The target is the SecDF P1 head subdomain-containing protein from Stenotrophomonas.

Target sequence: MDVRLSAVDVAGKDAGVPWQDEWLTLRQPPIANSADIADVRAVPDGNGLTVLQIRYRPEAHRRIHDGTAALVGQRIAISVDGRVVTVATVQGPFSESMGLSGLPGKDEARELARHITGK

Starting nanobody, numbered sequentially along the chain: QVQLVESGGGLVQAGGSLRLSCAASGNVAFFRRMGWYRQTPGSQRELVATIFLTPFKNAGNTNYVDSVKGRFTISGDNAKNTVYLQMSSLKPEDTAVYYCNLENIYLNTGRIDNYWGQGTQVTVSS

The two are predicted to dock like this:
Amino acid sequence: MDVRLSAVDVAGKDAGVPWQDEWLTLRQPPIANSADIADVRAVPDGNGLTVLQIRYRPEAHRRIHDGTAALVGQRIAISVDGRVVTVATVQGPFSESMGLSGLPGKDEARELARHITGK
Amino acid sequence: QVQLVESGGGLVQAGGSLRLSCAASGNVAFFRRMGWYRQTPGSQRELVATIFLTPFKNAGNTNYVDSVKGRFTISGDNAKNTVYLQMSSLKPEDTAVYYCNLENIYLNTGRIDNYWGQGTQVTVSS
Repeated sequence: MDVRLSAVDVAGKDAGVPWQDEWLTLRQPPIANSADIADVRAVPDGNGLTVLQIRYRPEAHRRIHDGTAALVGQRIAISVDGRVVTVATVQGPFSESMGLSGLPGKDEARELARHITGK
Repeated sequence: QVQLVESGGGLVQAGGSLRLSCAASGNVAFFRRMGWYRQTPGSQRELVATIFLTPFKNAGNTNYVDSVKGRFTISGDNAKNTVYLQMSSLKPEDTAVYYCNLENIYLNTGRIDNYWGQGTQVTVSS
């Protein structure tokens, strides 16, 4: 499974990948890919809802920090095998982890975690 | 931006079986929940069965209303963007219009887009 963190741009209709009512271009090279992922866990948030936490390997932290710092105020996407699963605006740089929320429950989150990690 | 087409409804005698199909086209999200709801005249649309789908798995978490457990099975086919409802041991009270539903789930947004088919009639005679 090819999991990427990428900056995005708006594309023309039918050009790029769909996200909600938009079409997006995923910028290359990605800021991070599957080789940079240390693990993925389903964790509770402060309200007891389930968040999927993607944690990056220490070797990738500087690249991710520098890449996200350059994109503050702009959008990044997580994609899986070329399909966009989330888009977020960068509020500040990060390096260690990223959270995915909105899955229906912890069983769905654990299944996605297993699929991302190959376990 | 998503269109749903149901098929497989019809008239069947009690104890019989039917298989409903719902094919989705358009911008189907990576994470989606699909399912079947049914409605009789003068009543609210009620859940029958749902399945959570991703491109990496045809079989996801399912949910059924108690009245159909053990008789109905929901399944998916990602290659065709299609879900099925296998209905067995049908009863007259299963008579309704069955609607396909699709929810596109966009992570980290709180947004879920809902789409509905036109419905297919199932009539179970005694």

All structures and binding outcomes here are computed from modelled complexes, not measured.

## Variant 1: Phe56Asn + Asn108Ile + Thr109Asp

In the binder's CDR2, Phe56 rests against target Met1, Glu111, Leu112 and His115. In CDR3, Asn108 hydrogen-bonds to target Gly99 and Ser101, and Thr109 touches target Trp19. The variant is expected to be a much weaker binder than the start. It has no reliable modelled placement, so losing the aromatic ring, losing the amide and adding a charge all remain possible causes.

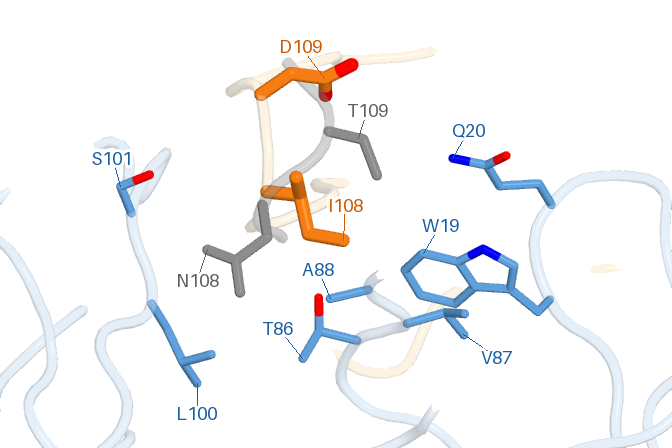
Asn108Ile and Thr109Asp near target Trp19, Leu100 and Ser101, with old side chains gray, new ones orange and target residues blue. Here and below, any dashes link polar atoms that lie close in one sampled model; the description keeps to bonds found in a majority of the models.

## Variant 2: Asn27Ala

Binder Asn27, in CDR1, lies against target Pro18. Predicted binding is essentially unchanged, and the start remains the current lead. Alanine only grazes Pro18, suggesting that this contact contributes little.

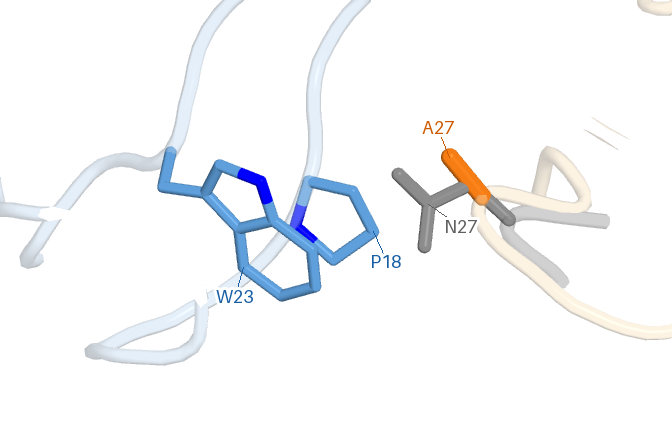
Asn27Ala beside target Pro18 and Trp23.

## Variant 3: Tyr106Phe + Arg111Asp

In CDR3, binder Tyr106 leans on target Trp19 and Gln20, while binder Arg111 hydrogen-bonds to Gln20 and forms a salt bridge with target Asp21. A weaker binder is expected. Phenylalanine keeps the ring contacts and aspartate still bonds to Gln20, but the salt bridge disappears. Reversing the charge near Asp21 is the likelier cost, although the missing hydroxyl is not tested separately.

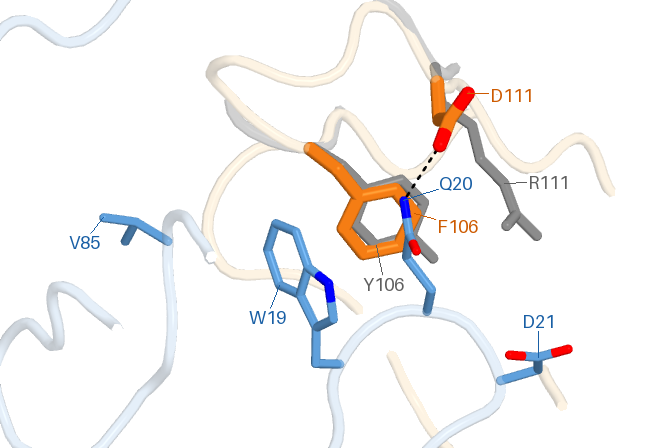
Tyr106Phe and Arg111Asp with target Trp19, Gln20 and Asp21.

## Variant 4: Ala29Pro + Thr54Leu + Ile105Pro

Binder Ala29 (CDR1) brushes target Arg83, Thr54 (CDR2) has no consistent partner, and Ile105 (CDR3) skims target Gly102. This combination is expected to bind more weakly. Its position on the target is uncertain, so contacts offer no explanation. Proline restricts the backbone, and either new one could distort its loop.

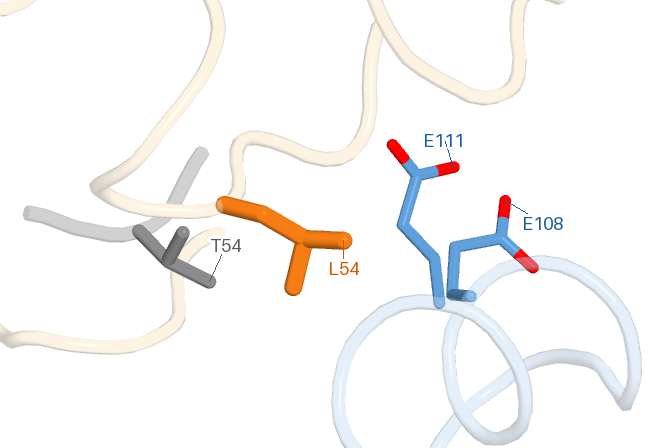
Thr54Leu near target Glu108 and Glu111.

## Variant 5: Phe52Arg

Binder Phe52, in CDR2, sits against target Pro104 and Glu108. The variant is expected to bind about as well as the current lead and is not kept. Arginine forms a salt bridge with Glu108 but leaves Pro104, and binder Asn61 loses its hydrogen bond to that glutamate. The gains and losses appear to cancel.

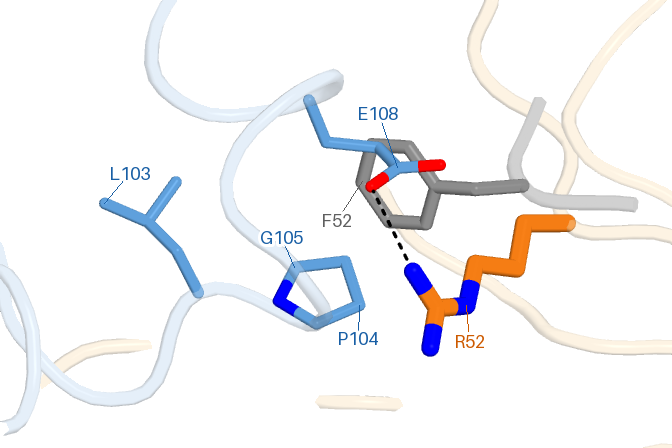
Phe52Arg with target Pro104 and Glu108.

## Variant 6: Thr54Leu + Tyr106Trp

Binder Thr54 makes no lasting contact, and Tyr106 lies against target Trp19 and Gln20. The pair is expected to give a stronger binder and becomes the current lead. Leucine reaches Glu111 on the target's helix, tryptophan keeps both of tyrosine's partners, and binder Asn27 gains hydrogen bonds to target Gln20 and Trp23. The larger side chains plausibly bury more surface, but neither edit can be credited alone.

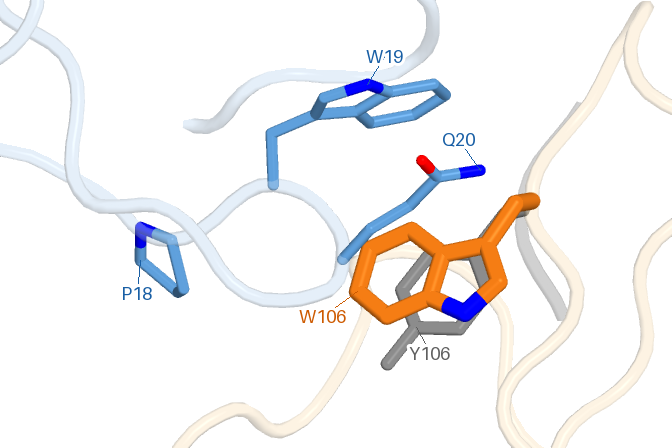
Tyr106Trp beside target Pro18, Trp19 and Gln20.

## Variant 7: Trp106Arg

The binder's newly placed Trp106 covers target Trp19 and Gln20. With arginine there, a far weaker binder is expected. No dependable bound arrangement emerges, but this single edit marks the position as important. A flexible, charged chain is probably a poor substitute for a flat ring against Trp19.

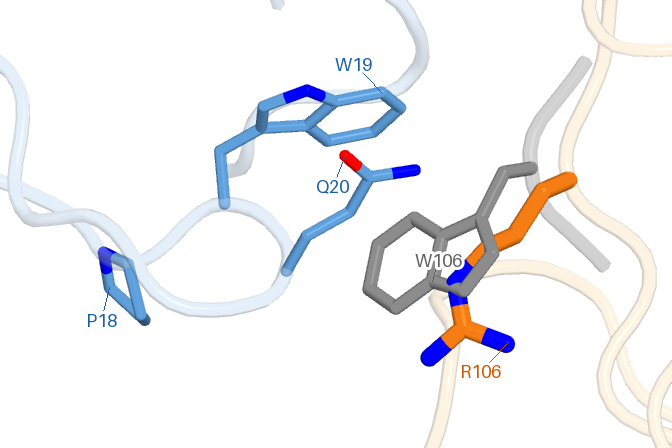
Trp106Arg near target Pro18, Trp19 and Gln20.

## Variant 8: Phe30Ile + Thr109Val + Arg111Gly

Binder Phe30, in CDR1, spans target Val80, Arg83 and Val85. Binder Thr109 touches target Trp19, and Arg111 engages target Gln20 and Asp21. The expected result is weaker binding than the current lead. Valine preserves the Trp19 contact, but isoleucine falls short of Val85 and glycine gives up both of arginine's partners. Either loss could outweigh the contacts gained elsewhere.

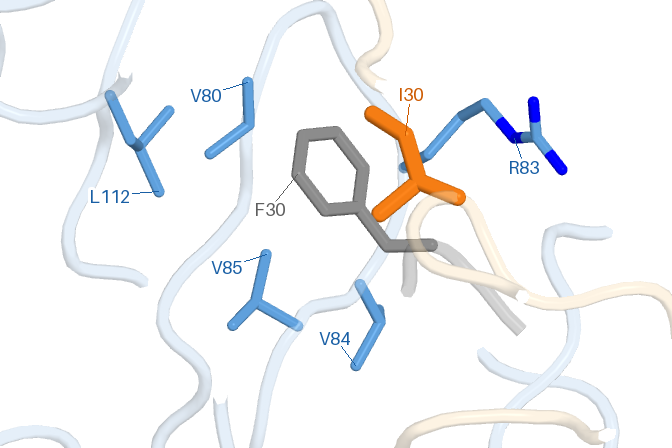
Phe30Ile with target Val80, Arg83 and Val85.

## Variant 9: Pro55Ala + Lys57Leu + Arg111Met

In CDR2, binder Pro55 touches target Arg83 and Lys57 pairs with target Glu111. Binder Arg111 bonds to target Gln20 and Asp21. This variant is expected to be a weaker binder. Alanine still meets Arg83, leucine Glu111 and methionine Gln20, but the salt bridges and the hydrogen bond to Gln20 are gone. Nonpolar contact seems not to replace charge pairing at these acidic sites.

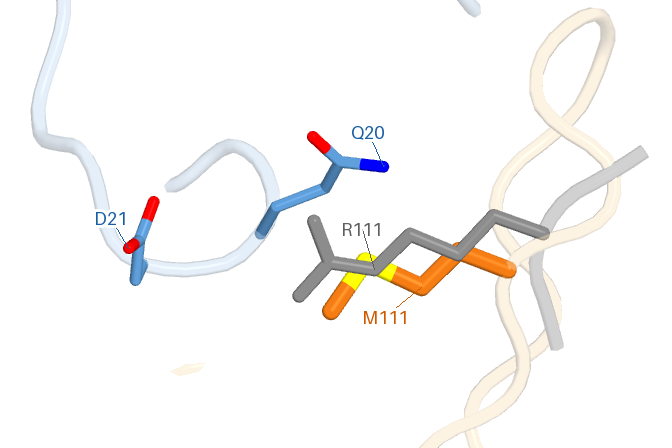
Arg111Met beside target Gln20 and Asp21.

## Variant 10: Leu107Ile

Binder Leu107, in CDR3, nestles among target Val85, Gly102 and Leu103, and its backbone hydrogen-bonds to target Thr86. The edit is expected to make a stronger binder and joins the current lead. Isoleucine retains these interactions and adds close contact with target Thr86 and Leu100. As the two side chains are isomers, the gain probably reflects shape, with branching nearer the backbone fitting this hydrophobic patch better.

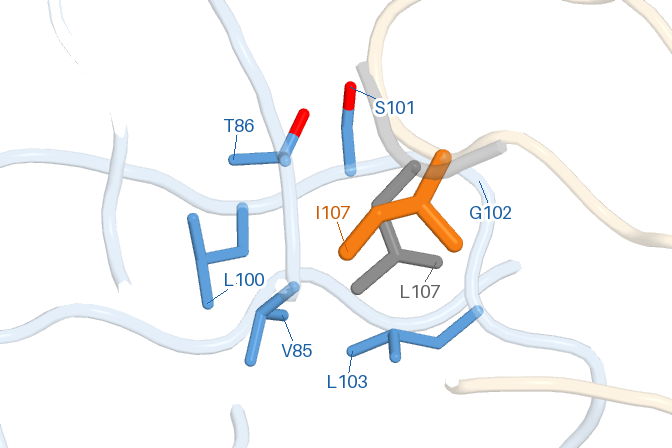
Leu107Ile among target Val85, Thr86, Leu100, Gly102 and Leu103.

## Variant 11: Phe52Arg + Pro55Gly + Gly110Ser

Binder Phe52 contacts target Pro104 and Glu108, Pro55 meets target Arg83, and Gly110 in CDR3 has no regular partner. A stronger binder is expected, and all three edits are carried forward. Arg52 forms a salt bridge with Glu108, Gly55 only brushes Arg83, and Ser110 stays clear of the target. Binder Asn61 gains a hydrogen bond to target Asp107, while binder Ile107 loses its backbone bond to Thr86. Phe52Arg alone was neutral in the starting design, so any benefit from it presumably depends on other edits, perhaps glycine letting CDR2 settle differently.

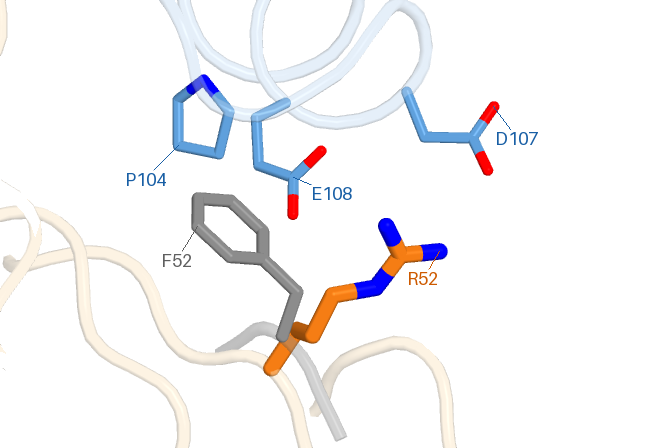
Phe52Arg with target Pro104, Asp107 and Glu108.

## Variant 12: Phe56Leu + Asn108Ser

Binder Phe56 lies across target Glu111, Leu112 and His115, and Asn108 hydrogen-bonds to target Val87 and Ser101. Together the edits are expected to weaken binding greatly. Leucine holds only His115, and neighbouring Lys57 loses its salt bridge to Glu111. Serine bonds to target Thr86 and keeps the backbone link to Ser101, but loses asparagine's other hydrogen bonds. Both replacements may be too small for their sites.

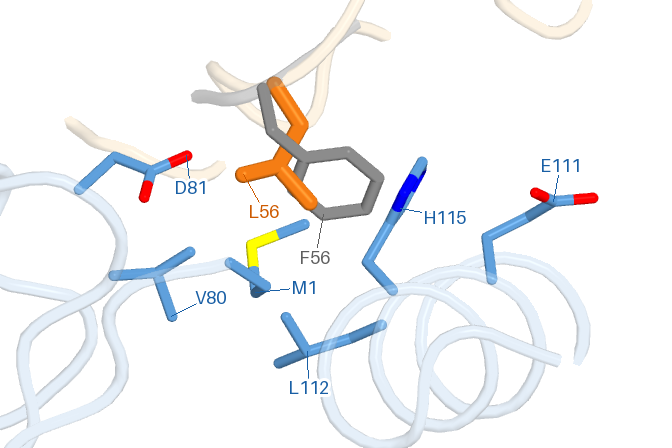
Phe56Leu near target Glu111, Leu112 and His115.

## Variant 13: Phe56Leu + Glu103Lys + Asn108Ser

The same edits to the binder's helix-facing Phe56 and hydrogen-bonding Asn108 now accompany a charge reversal at its Glu103, a CDR3 residue without a stable target contact. The variant is expected to be a weaker binder than the current lead, though by less than variant 12. Leu56 again holds only His115, the Lys57 salt bridge is again absent, and Ser108 makes only glancing contacts. Lys103 finds no partner, so the contacts do not explain the milder decline.

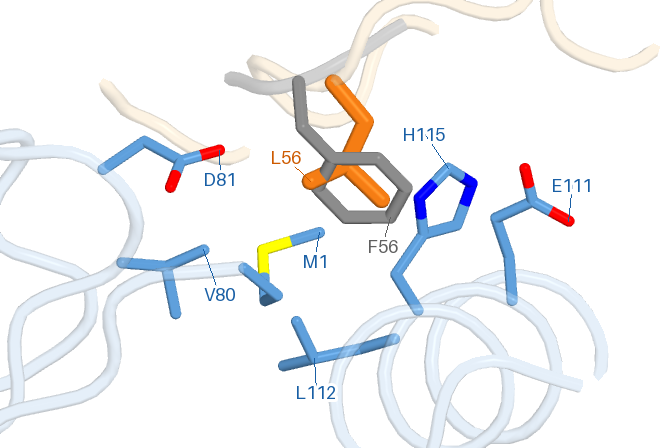
Phe56Leu with target Val80, Glu111, Leu112 and His115.

## Variant 14: Arg52Phe + Trp106Tyr + Thr109Ser

Binder Arg52 pairs with target Glu108, Trp106 covers target Trp19 and Gln20, and Thr109 lightly touches the same two residues. Weaker binding is expected from this partial return to the starting sequence. Phenylalanine regains target Pro104 at the price of the salt bridge, and binder Leu54 slips off target Glu111. Tyrosine keeps tryptophan's partners with a smaller ring, while serine only skims Gln20. The result fits a preference for Arg52, Trp106 or both, without separating them from the serine edit.

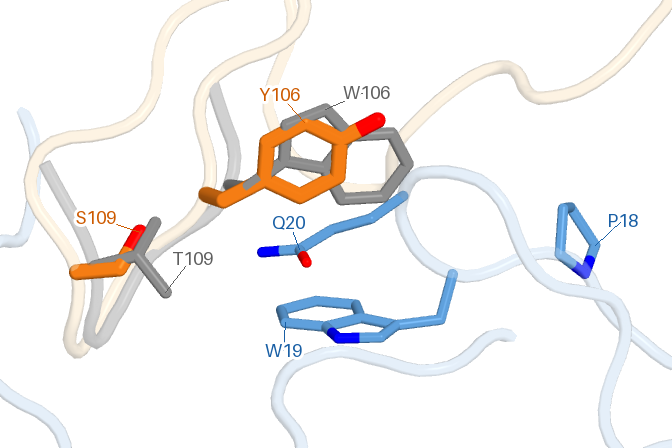
Trp106Tyr and Thr109Ser beside target Pro18, Trp19 and Gln20.

## Variant 15: Phe56Leu

Binder Phe56, resting on target Glu111, Leu112 and His115, is now edited alone. The leucine version is expected to be a weaker binder. It touches target Val80, Leu112 and His115 but not Glu111, and binder Asn108 loses its hydrogen bonds to target Ser101. Hydrophobicity alone therefore seems insufficient, and the broad ring may help seat the whole nanobody. The steeper fall in variant 12 hints that Asn108 also matters, although variant 13 makes that less certain.

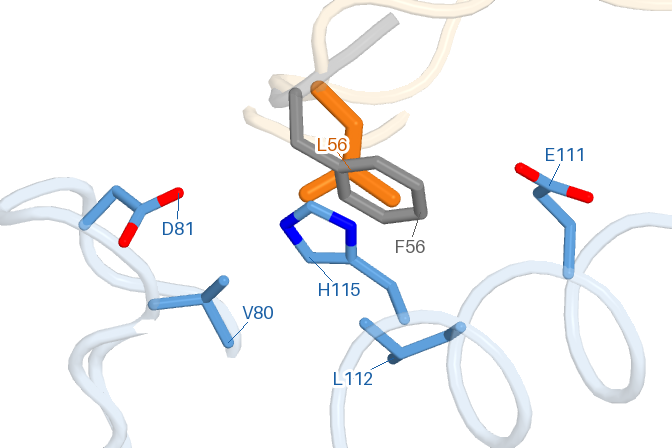
Phe56Leu among target Val80, Glu111, Leu112 and His115.

## Variant 16: Ile105Tyr

Binder Ile105, in CDR3, touches target Pro104. The variant is expected to be neither a stronger nor a weaker binder, so the current lead stands. Tyrosine extends along target Gly102, Leu103 and Pro104 and hydrogen-bonds to the Gly102 backbone. Binder Asn108 meanwhile loses a hydrogen bond to target Ser101, which may offset the gain.

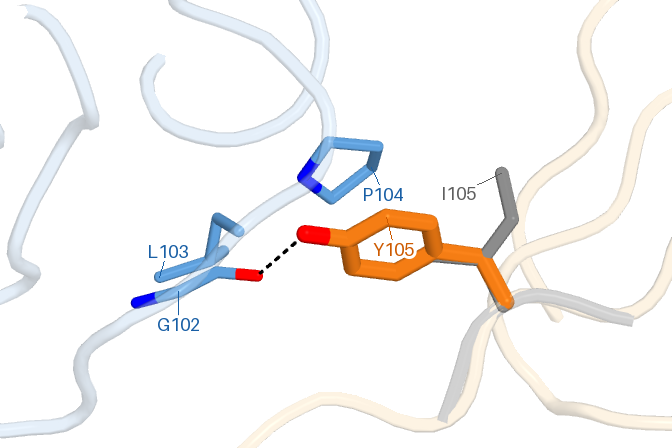
Ile105Tyr along target Gly102, Leu103 and Pro104.

## Final design and target preferences

The best design is variant 11, which carries Phe52Arg + Thr54Leu + Pro55Gly + Tyr106Trp + Leu107Ile + Gly110Ser. It is expected to be a much stronger binder than the start, with moderate confidence in its modelled interface.

Final sequence: QVQLVESGGGLVQAGGSLRLSCAASGNVAFFRRMGWYRQTPGSQRELVATIRLLGFKNAGNTNYVDSVKGRFTISGDNAKNTVYLQMSSLKPEDTAVYYCNLENIWINTSRIDNYWGQGTQVTVSS

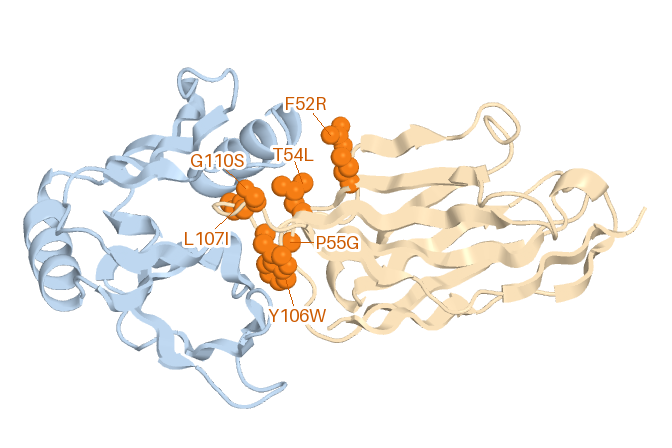
The final complex, with the target pale blue, the binder pale orange and side chains that differ from the start as orange spheres.

The predictions most clearly favor three binder residues tested by single edits: phenylalanine at 56 against the target's helix, an aromatic ring at 106 against target Trp19, and isoleucine over leucine at 107 beside target Val85.

Evidence from combined edits is less direct. It favors positive charges facing the target's acids, with binder Arg52 at Glu108, Lys57 at Glu111 and Arg111 at Asp21. It also supports binder Phe30 over the target's Val80 and Val85, Leu54 against its helix, and the Asn108 amide bonding to its Val87 and Ser101. Binder position 27 tolerates alanine and position 105 tolerates tyrosine, neither with a predicted gain.

The predictions argue against replacing the binder's rings at 56 and 106 with non-aromatic side chains and, more tentatively, against removing its salt bridges, shortening Asn108 or placing prolines at 29 and 105.